# Reshaping a nanobody against an excisionase-family domain

A tryptophan sits at the very tip of our target, ending a loop that trails from its helices. The target is a bacterial DNA-binding domain of the excisionase family.

Here is its sequence: MFDCYDTLITPEEVADMLGCGMNTTYKLLKSGKIKAMRIGQSWRIPKRAVQEYIIQESHLKSVGW

And our starting binder, a nanobody: QVQLQESGGGLVQPGSSLRLSCAASGFDIEKSFLHWVRQAPGKGPEWVSIIHGKLDVTNYATSVKGRFSISRDNPSKTLYLQMNSLRPEDSAVYYCARIKSFFDLLHYDEAEFDYRGQGTQVTVSS

Every structure and binding effect we discuss is computed, not measured. Numbering runs sequentially along each chain, and mutations are always in the binder. Each mutant faces the baseline, the best design so far.

## H107G, Y108G, E110R and A111I

We begin in CDR3. Tyr108 rests against target Glu57 and Ser58, while His107, Glu110 and Ala111 have no lasting partners.

This mutant is predicted to boost binding and becomes the baseline. Gly107 stays free, Gly108's backbone hydrogen-bonds to target Lys61, and Arg110 meets target Ser62. Ile111 touches the target's Lys61 and pairs backbones with its Ser62 and Gly64. Securing that tail plausibly helps, though we cannot credit any single mutation.

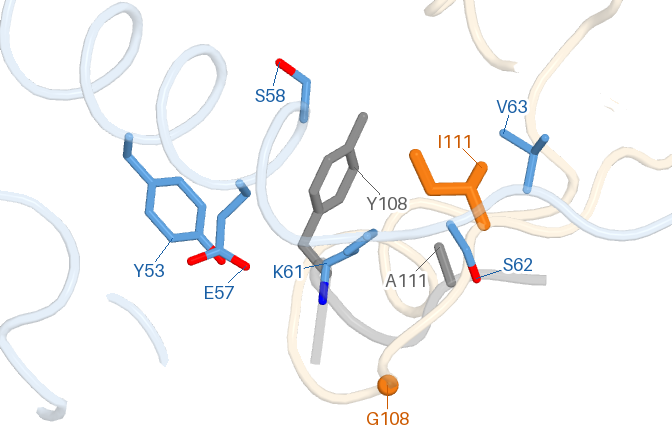
A111I and Y108G, with old side chains gray, new ones orange, and target residues including Glu57, Ser58, Lys61 and Ser62 blue. The close-ups each come from a single predicted structure, whose polar contacts are dashed; some don't hold up in repeat predictions, and the text doesn't count them.

## V57L and F102V

In CDR2, Val57 touches target Gln51, Ile54 and Ile55. In CDR3, Phe102 covers target Leu18, Leu28, Tyr53 and Ile54.

Predicted affinity decreases, so the baseline stays. No reliable pose emerges, and we can only suspect that leucine crowds one hydrophobic patch or valine underfills the other.

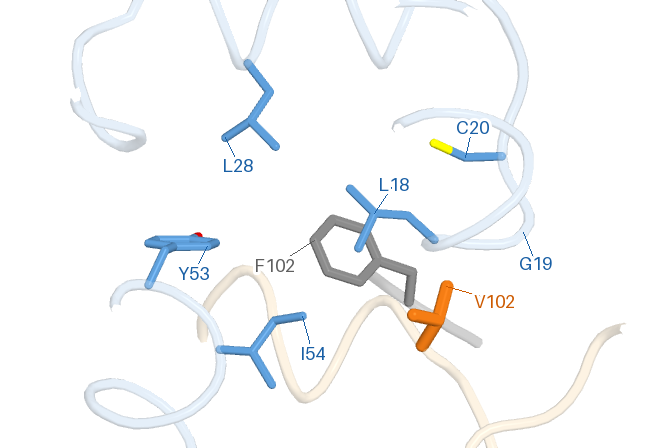
F102V beside target Leu18, Leu28, Tyr53 and Ile54.

## K54L

Lys54, in CDR2, hydrogen-bonds through its backbone to target Lys47.

Predicted affinity is essentially unchanged, and we keep the baseline. Leucine preserves that bond and adds contact with target Met17, a compatible hydrophobic pairing that apparently contributes little.

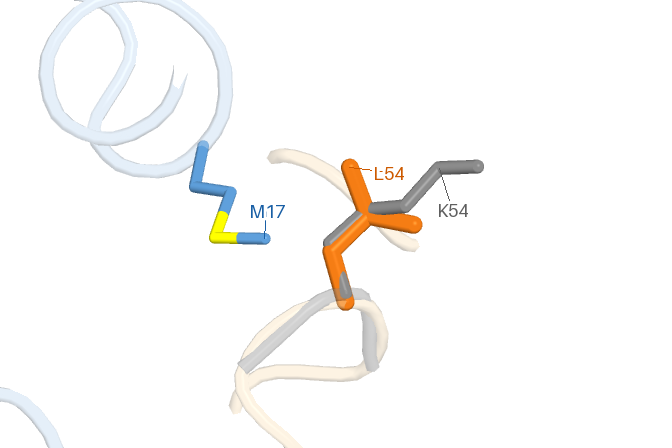
K54L beside target Met17.

## F103Q and I111K

In CDR3, Phe103 leans on target Thr24, and Ile111 lies along the target's tail.

The pair underperforms in silico and is dropped. Gln103 hydrogen-bonds to target Thr24, but Lys111 retains only the backbone pairing with target Gly64. A looser hold on the tail may be responsible.

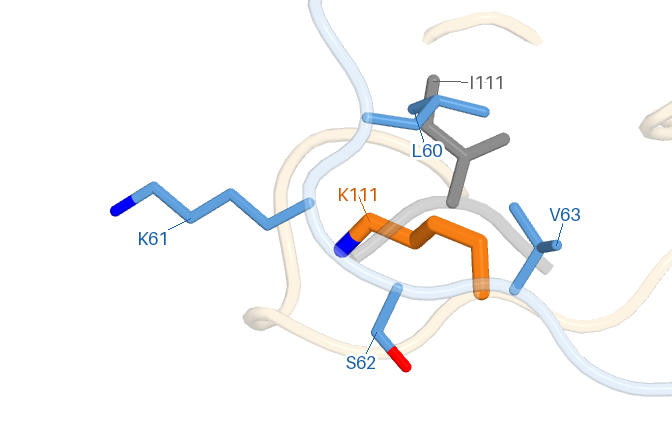
I111K beside target Leu60 through Val63.

## K54L and F103L

Here leucines replace Lys54, whose backbone bonds to target Lys47, and Phe103, which touches target Thr24.

The mutant ties with the baseline in silico and is set aside. Leu54 adds target Met17 and Leu103 still reaches target Thr24, although binder Phe102 loses target Tyr53. The ring at 103 seems dispensable.

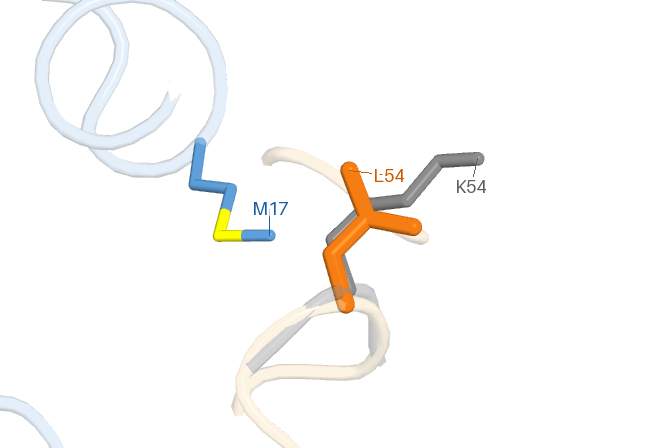
K54L with target Met17.

## K31R

Now to CDR1, where Lys31 forms a salt bridge with target Asp16.

By the model, this mutant is less likely to bind, so lysine stays. Arginine keeps the bridge, but binder Trp47, Lys54 and Leu55 lose contacts with target Ser58, Lys47 and Val50, respectively. Leu55 finds other partners, yet the rearrangement may be costly.

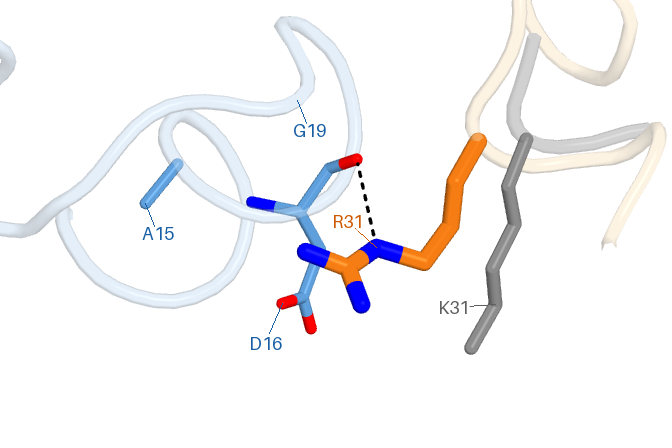
K31R near target Ala15, Asp16 and Gly19.

## L106S, R110Y, I111D and F113L

Leu106 touches the target's Leu28 and Tyr53 and bonds through its backbone to target Lys33. Further along CDR3, Arg110, Ile111 and Phe113 line the target's tail.

These mutations are predicted to diminish binding, and none is kept. The pose shifts, Ser106 and Tyr110 lack stable partners, and Asp111 trades its backbone pairing for contact with target Leu60. Leu113 retains target Val63 and Trp65. Polar replacements probably suit the hydrophobic packing at 106 and 111 poorly.

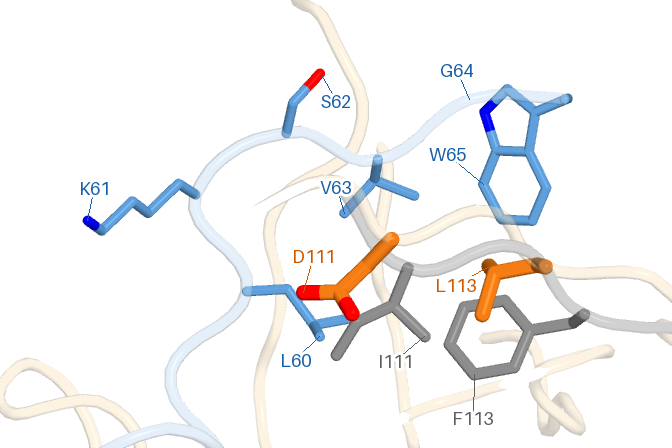
I111D and F113L along target Leu60 through Trp65.

## K54L and I99M

Lys54 has its backbone bond to target Lys47, while Ile99, in CDR3, makes no persistent target contact.

Predicted affinity increases, and both mutations enter the baseline. Leu54 adds target Met17, and binder Leu105 gains target Glu57. Because K54L alone changes little, Met99 appears to matter, perhaps jointly with it. Yet Met99 has no stable target partner, so its effect may be indirect.

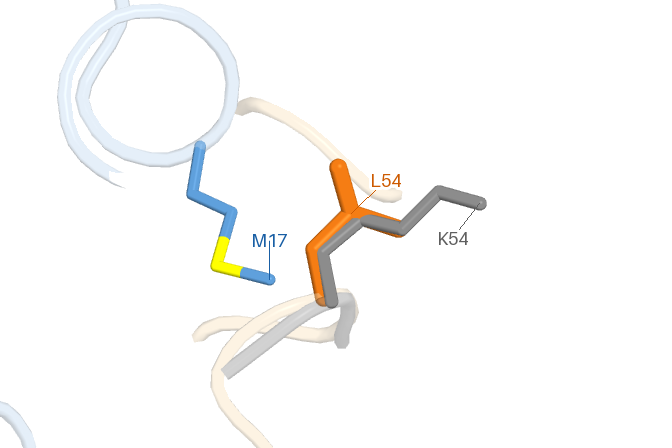
K54L next to target Met17.

## L55Q and V57F

In CDR2, Leu55 nestles against target Met17 and Val50, with a backbone bond to target Gln51. Val57 meets target Gln51, Ile54 and Ile55.

Predicted affinity decreases sharply, and we discard both. The model cannot place the binder with confidence. Burying a polar amide, or forcing a ring into a valine-sized space, could explain that.

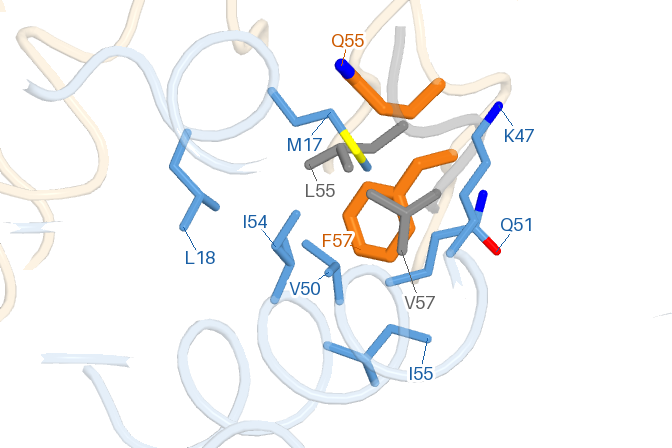
L55Q and V57F among target Met17, Val50, Gln51, Ile54 and Ile55.

## L105S and F113W

In CDR3, Leu105 touches target Glu57 and bonds through its backbone to target Tyr53. Phe113 rests on target Val63 and Trp65.

This mutant underperforms in silico, leaving the baseline intact. Trp113 keeps both partners, but Ser105 merely grazes target Lys61, and the salt bridge to target Asp16 disappears, along with some packing on target Met17. Losing the leucine is the likelier cause, though it is not isolated.

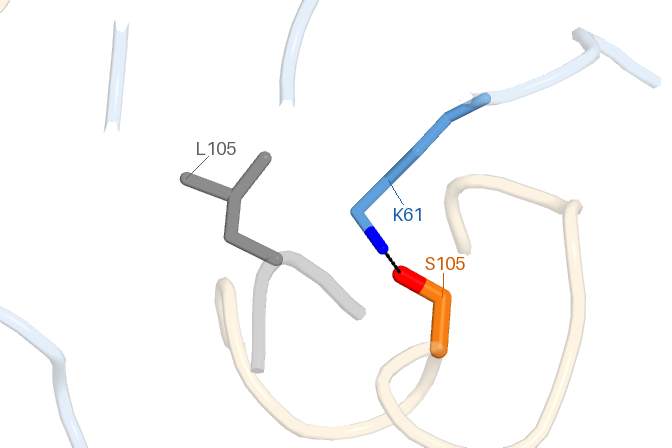
L105S near target Lys61, with the old binder overlaid on the new pose.

## K31R, H52I, F102V and D104S

Lys31 pairs with target Asp16, and His52, in CDR2, hydrogen-bonds to target Met17's backbone. Phe102 spans target Leu18, Cys20, Leu28 and Tyr53, while Asp104 brushes target Lys61.

The model finds this mutant far less likely to bind, so it is dropped. Arg31 and Ser104 keep the existing contacts. Ile52 touches target Ile54 but cannot supply histidine's hydrogen bond, and Val102 reaches only target Leu18. Either loss could contribute.

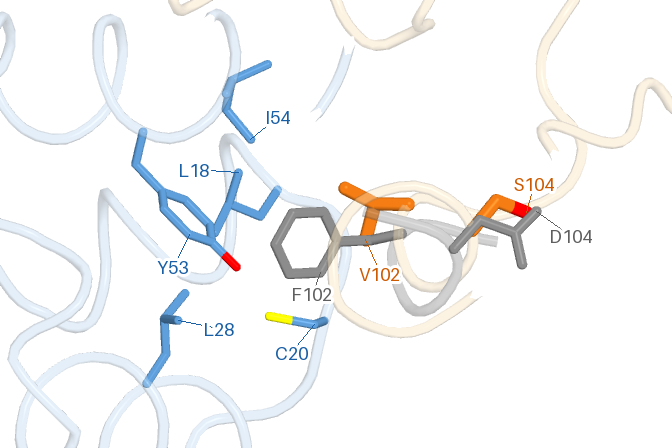
F102V and D104S, with target Leu18, Cys20, Leu28 and Tyr53.

## K31R

We return to Lys31 and its salt bridge with target Asp16, now in a baseline carrying Leu54 and Met99.

Here arginine outperforms lysine in silico and is carried forward. The bridge persists, and binder Leu106 loses its bond to target Lys33. These contacts do not explain the gain; the mutation's effect seems to depend on its background.

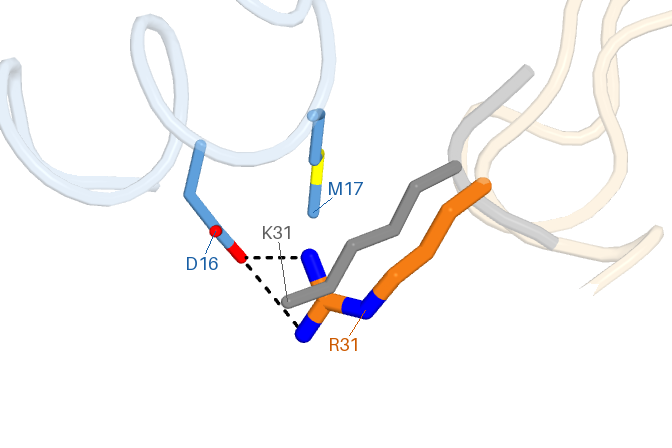
K31R beside target Asp16 and Met17.

## F33V, L55Y, D56S and L106N

Phe33, in CDR1, covers target Leu18 and Ile54. Leu55 touches target Met17 and Val50, Asp56's backbone bonds to target Gln51, and Leu106 meets target Thr24 and Leu28.

The combination is predicted to diminish binding greatly and is discarded. With no dependable pose, we can only infer that shrinking or adding polarity to these hydrophobic side chains undermines the interface.

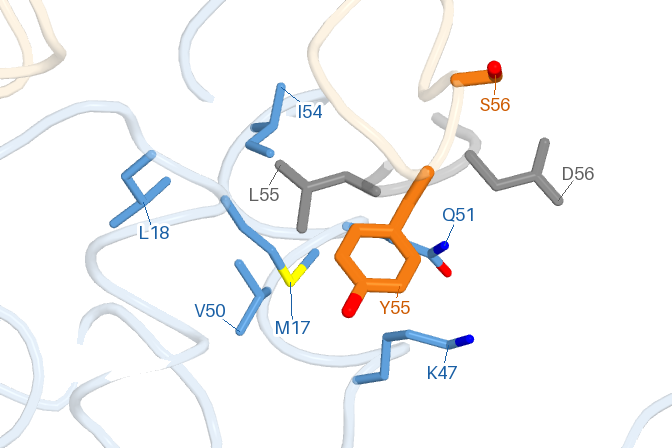
L55Y and D56S near target Met17, Val50 and Gln51.

## F103L and L106V

Phe103 now only skims target Thr24, while Leu106 contacts target Thr24 and Leu28.

By the model, this mutant is more likely to bind, and it becomes the baseline. Leu103 still skims target Thr24, and Val106 keeps target Leu28. Smaller hydrophobic side chains may let CDR3 settle more easily, but no new contact accounts for the gain.

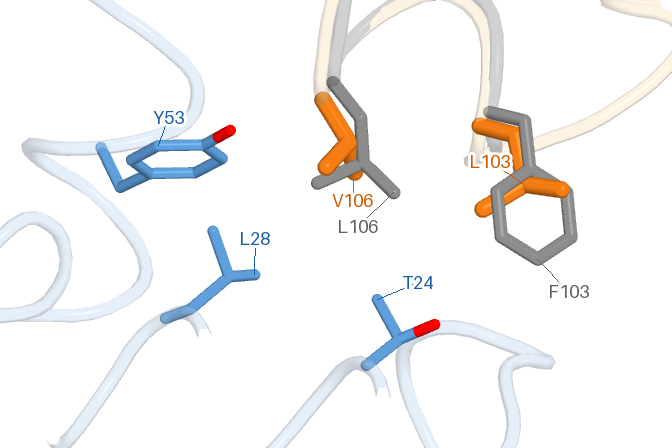
L106V and F103L beside target Thr24, Leu28 and Tyr53.

## I50L, L55I, G108D and I111V

In CDR2, Ile50 touches target Ser58, and Leu55 touches target Met17 and Val50. Gly108 and Ile111 hold the target's tail through backbone bonds.

We see a large decrease in predicted affinity and keep the baseline. Leu50 moves to target Ile54, Ile55 exchanges target Val50 for target Gln51 and Ile54, and Asp108 loses the bond to target Lys61. Val111 preserves its contacts. Altered branching in CDR2 or lost glycine flexibility may be to blame.

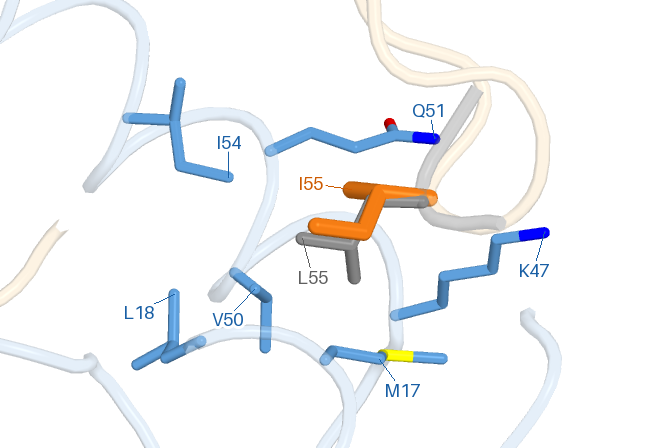
L55I among target Met17, Val50, Gln51 and Ile54.

## L34M and I111V

Leu34, in CDR1, has no regular target partner. Ile111 touches target Lys61 and pairs with target Ser62 and Gly64.

Predicted affinity holds level, and neither is adopted. Met34 stays uninvolved and Val111 keeps the same partners, suggesting that a smaller branched hydrophobic residue suffices.

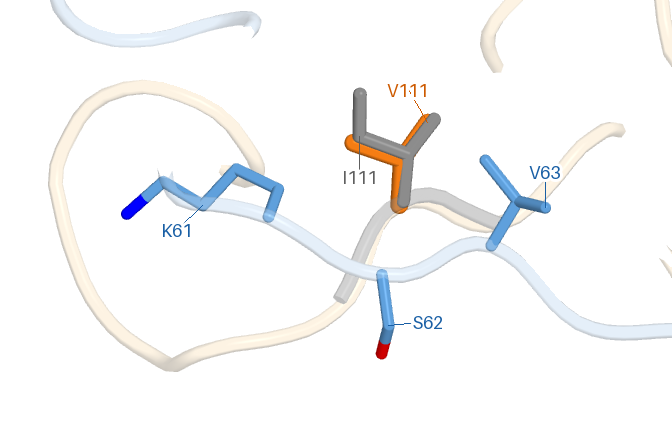
I111V beside target Lys61, Ser62 and Val63.

## R110Q

Arg110 makes only glancing contact with the target's tail.

The mutant performs about equally in silico, so arginine stays. Gln110 settles against target Gly64, while binder Gly108 loses its bond to target Lys61. The positive charge appears unnecessary.

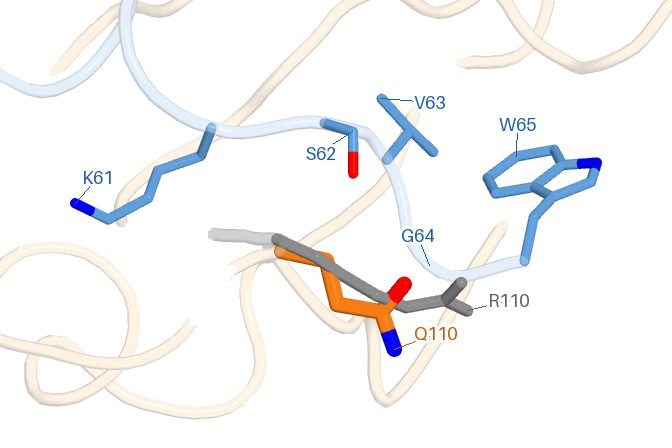
R110Q along target Lys61 through Trp65.

## What this target wants

Our best design carries K31R, K54L, I99M, F103L, L106V, H107G, Y108G, E110R and A111I. It far outperforms the start in silico, with a confidently predicted interface.

Its sequence is: QVQLQESGGGLVQPGSSLRLSCAASGFDIERSFLHWVRQAPGKGPEWVSIIHGLLDVTNYATSVKGRFSISRDNPSKTLYLQMNSLRPEDSAVYYCARMKSFLDLVGGDRIEFDYRGQGTQVTVSS

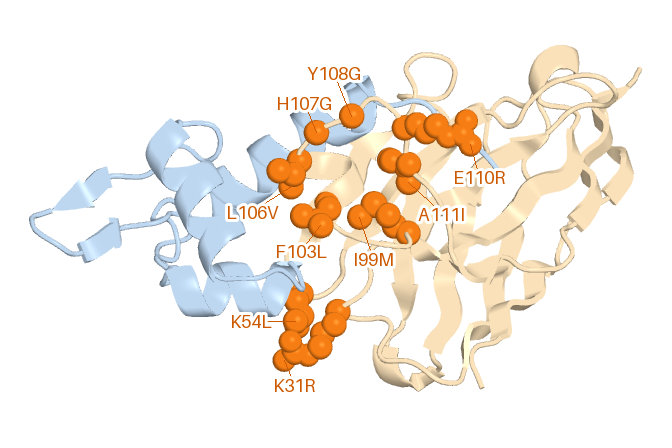
The final complex, with the target pale blue, the binder pale orange and the mutated side chains as orange spheres.

On the target's helical face, the predictions favor hydrophobic side chains of particular shapes: binder Phe33 and Phe102 as rings, with aliphatic Leu55, Val57, Leu105 and Val106. Around them, a positive residue at binder position 31 meets target Asp16, and binder His52 and Asn59 supply hydrogen bonds.

Along the target's tail, they favor backbone bonds from CDR3, with glycine at 108 and isoleucine or valine at 111, while binder Phe113 and the framework cradle target Trp65. Binder positions 54, 103 and 110 look more tolerant.

The predictions disfavor mutants that shrink binder Phe102, reshape Leu55 or Val57, or put polar residues at 105, 106 or 111. Those warnings all come from combined mutations, so each remains an inference.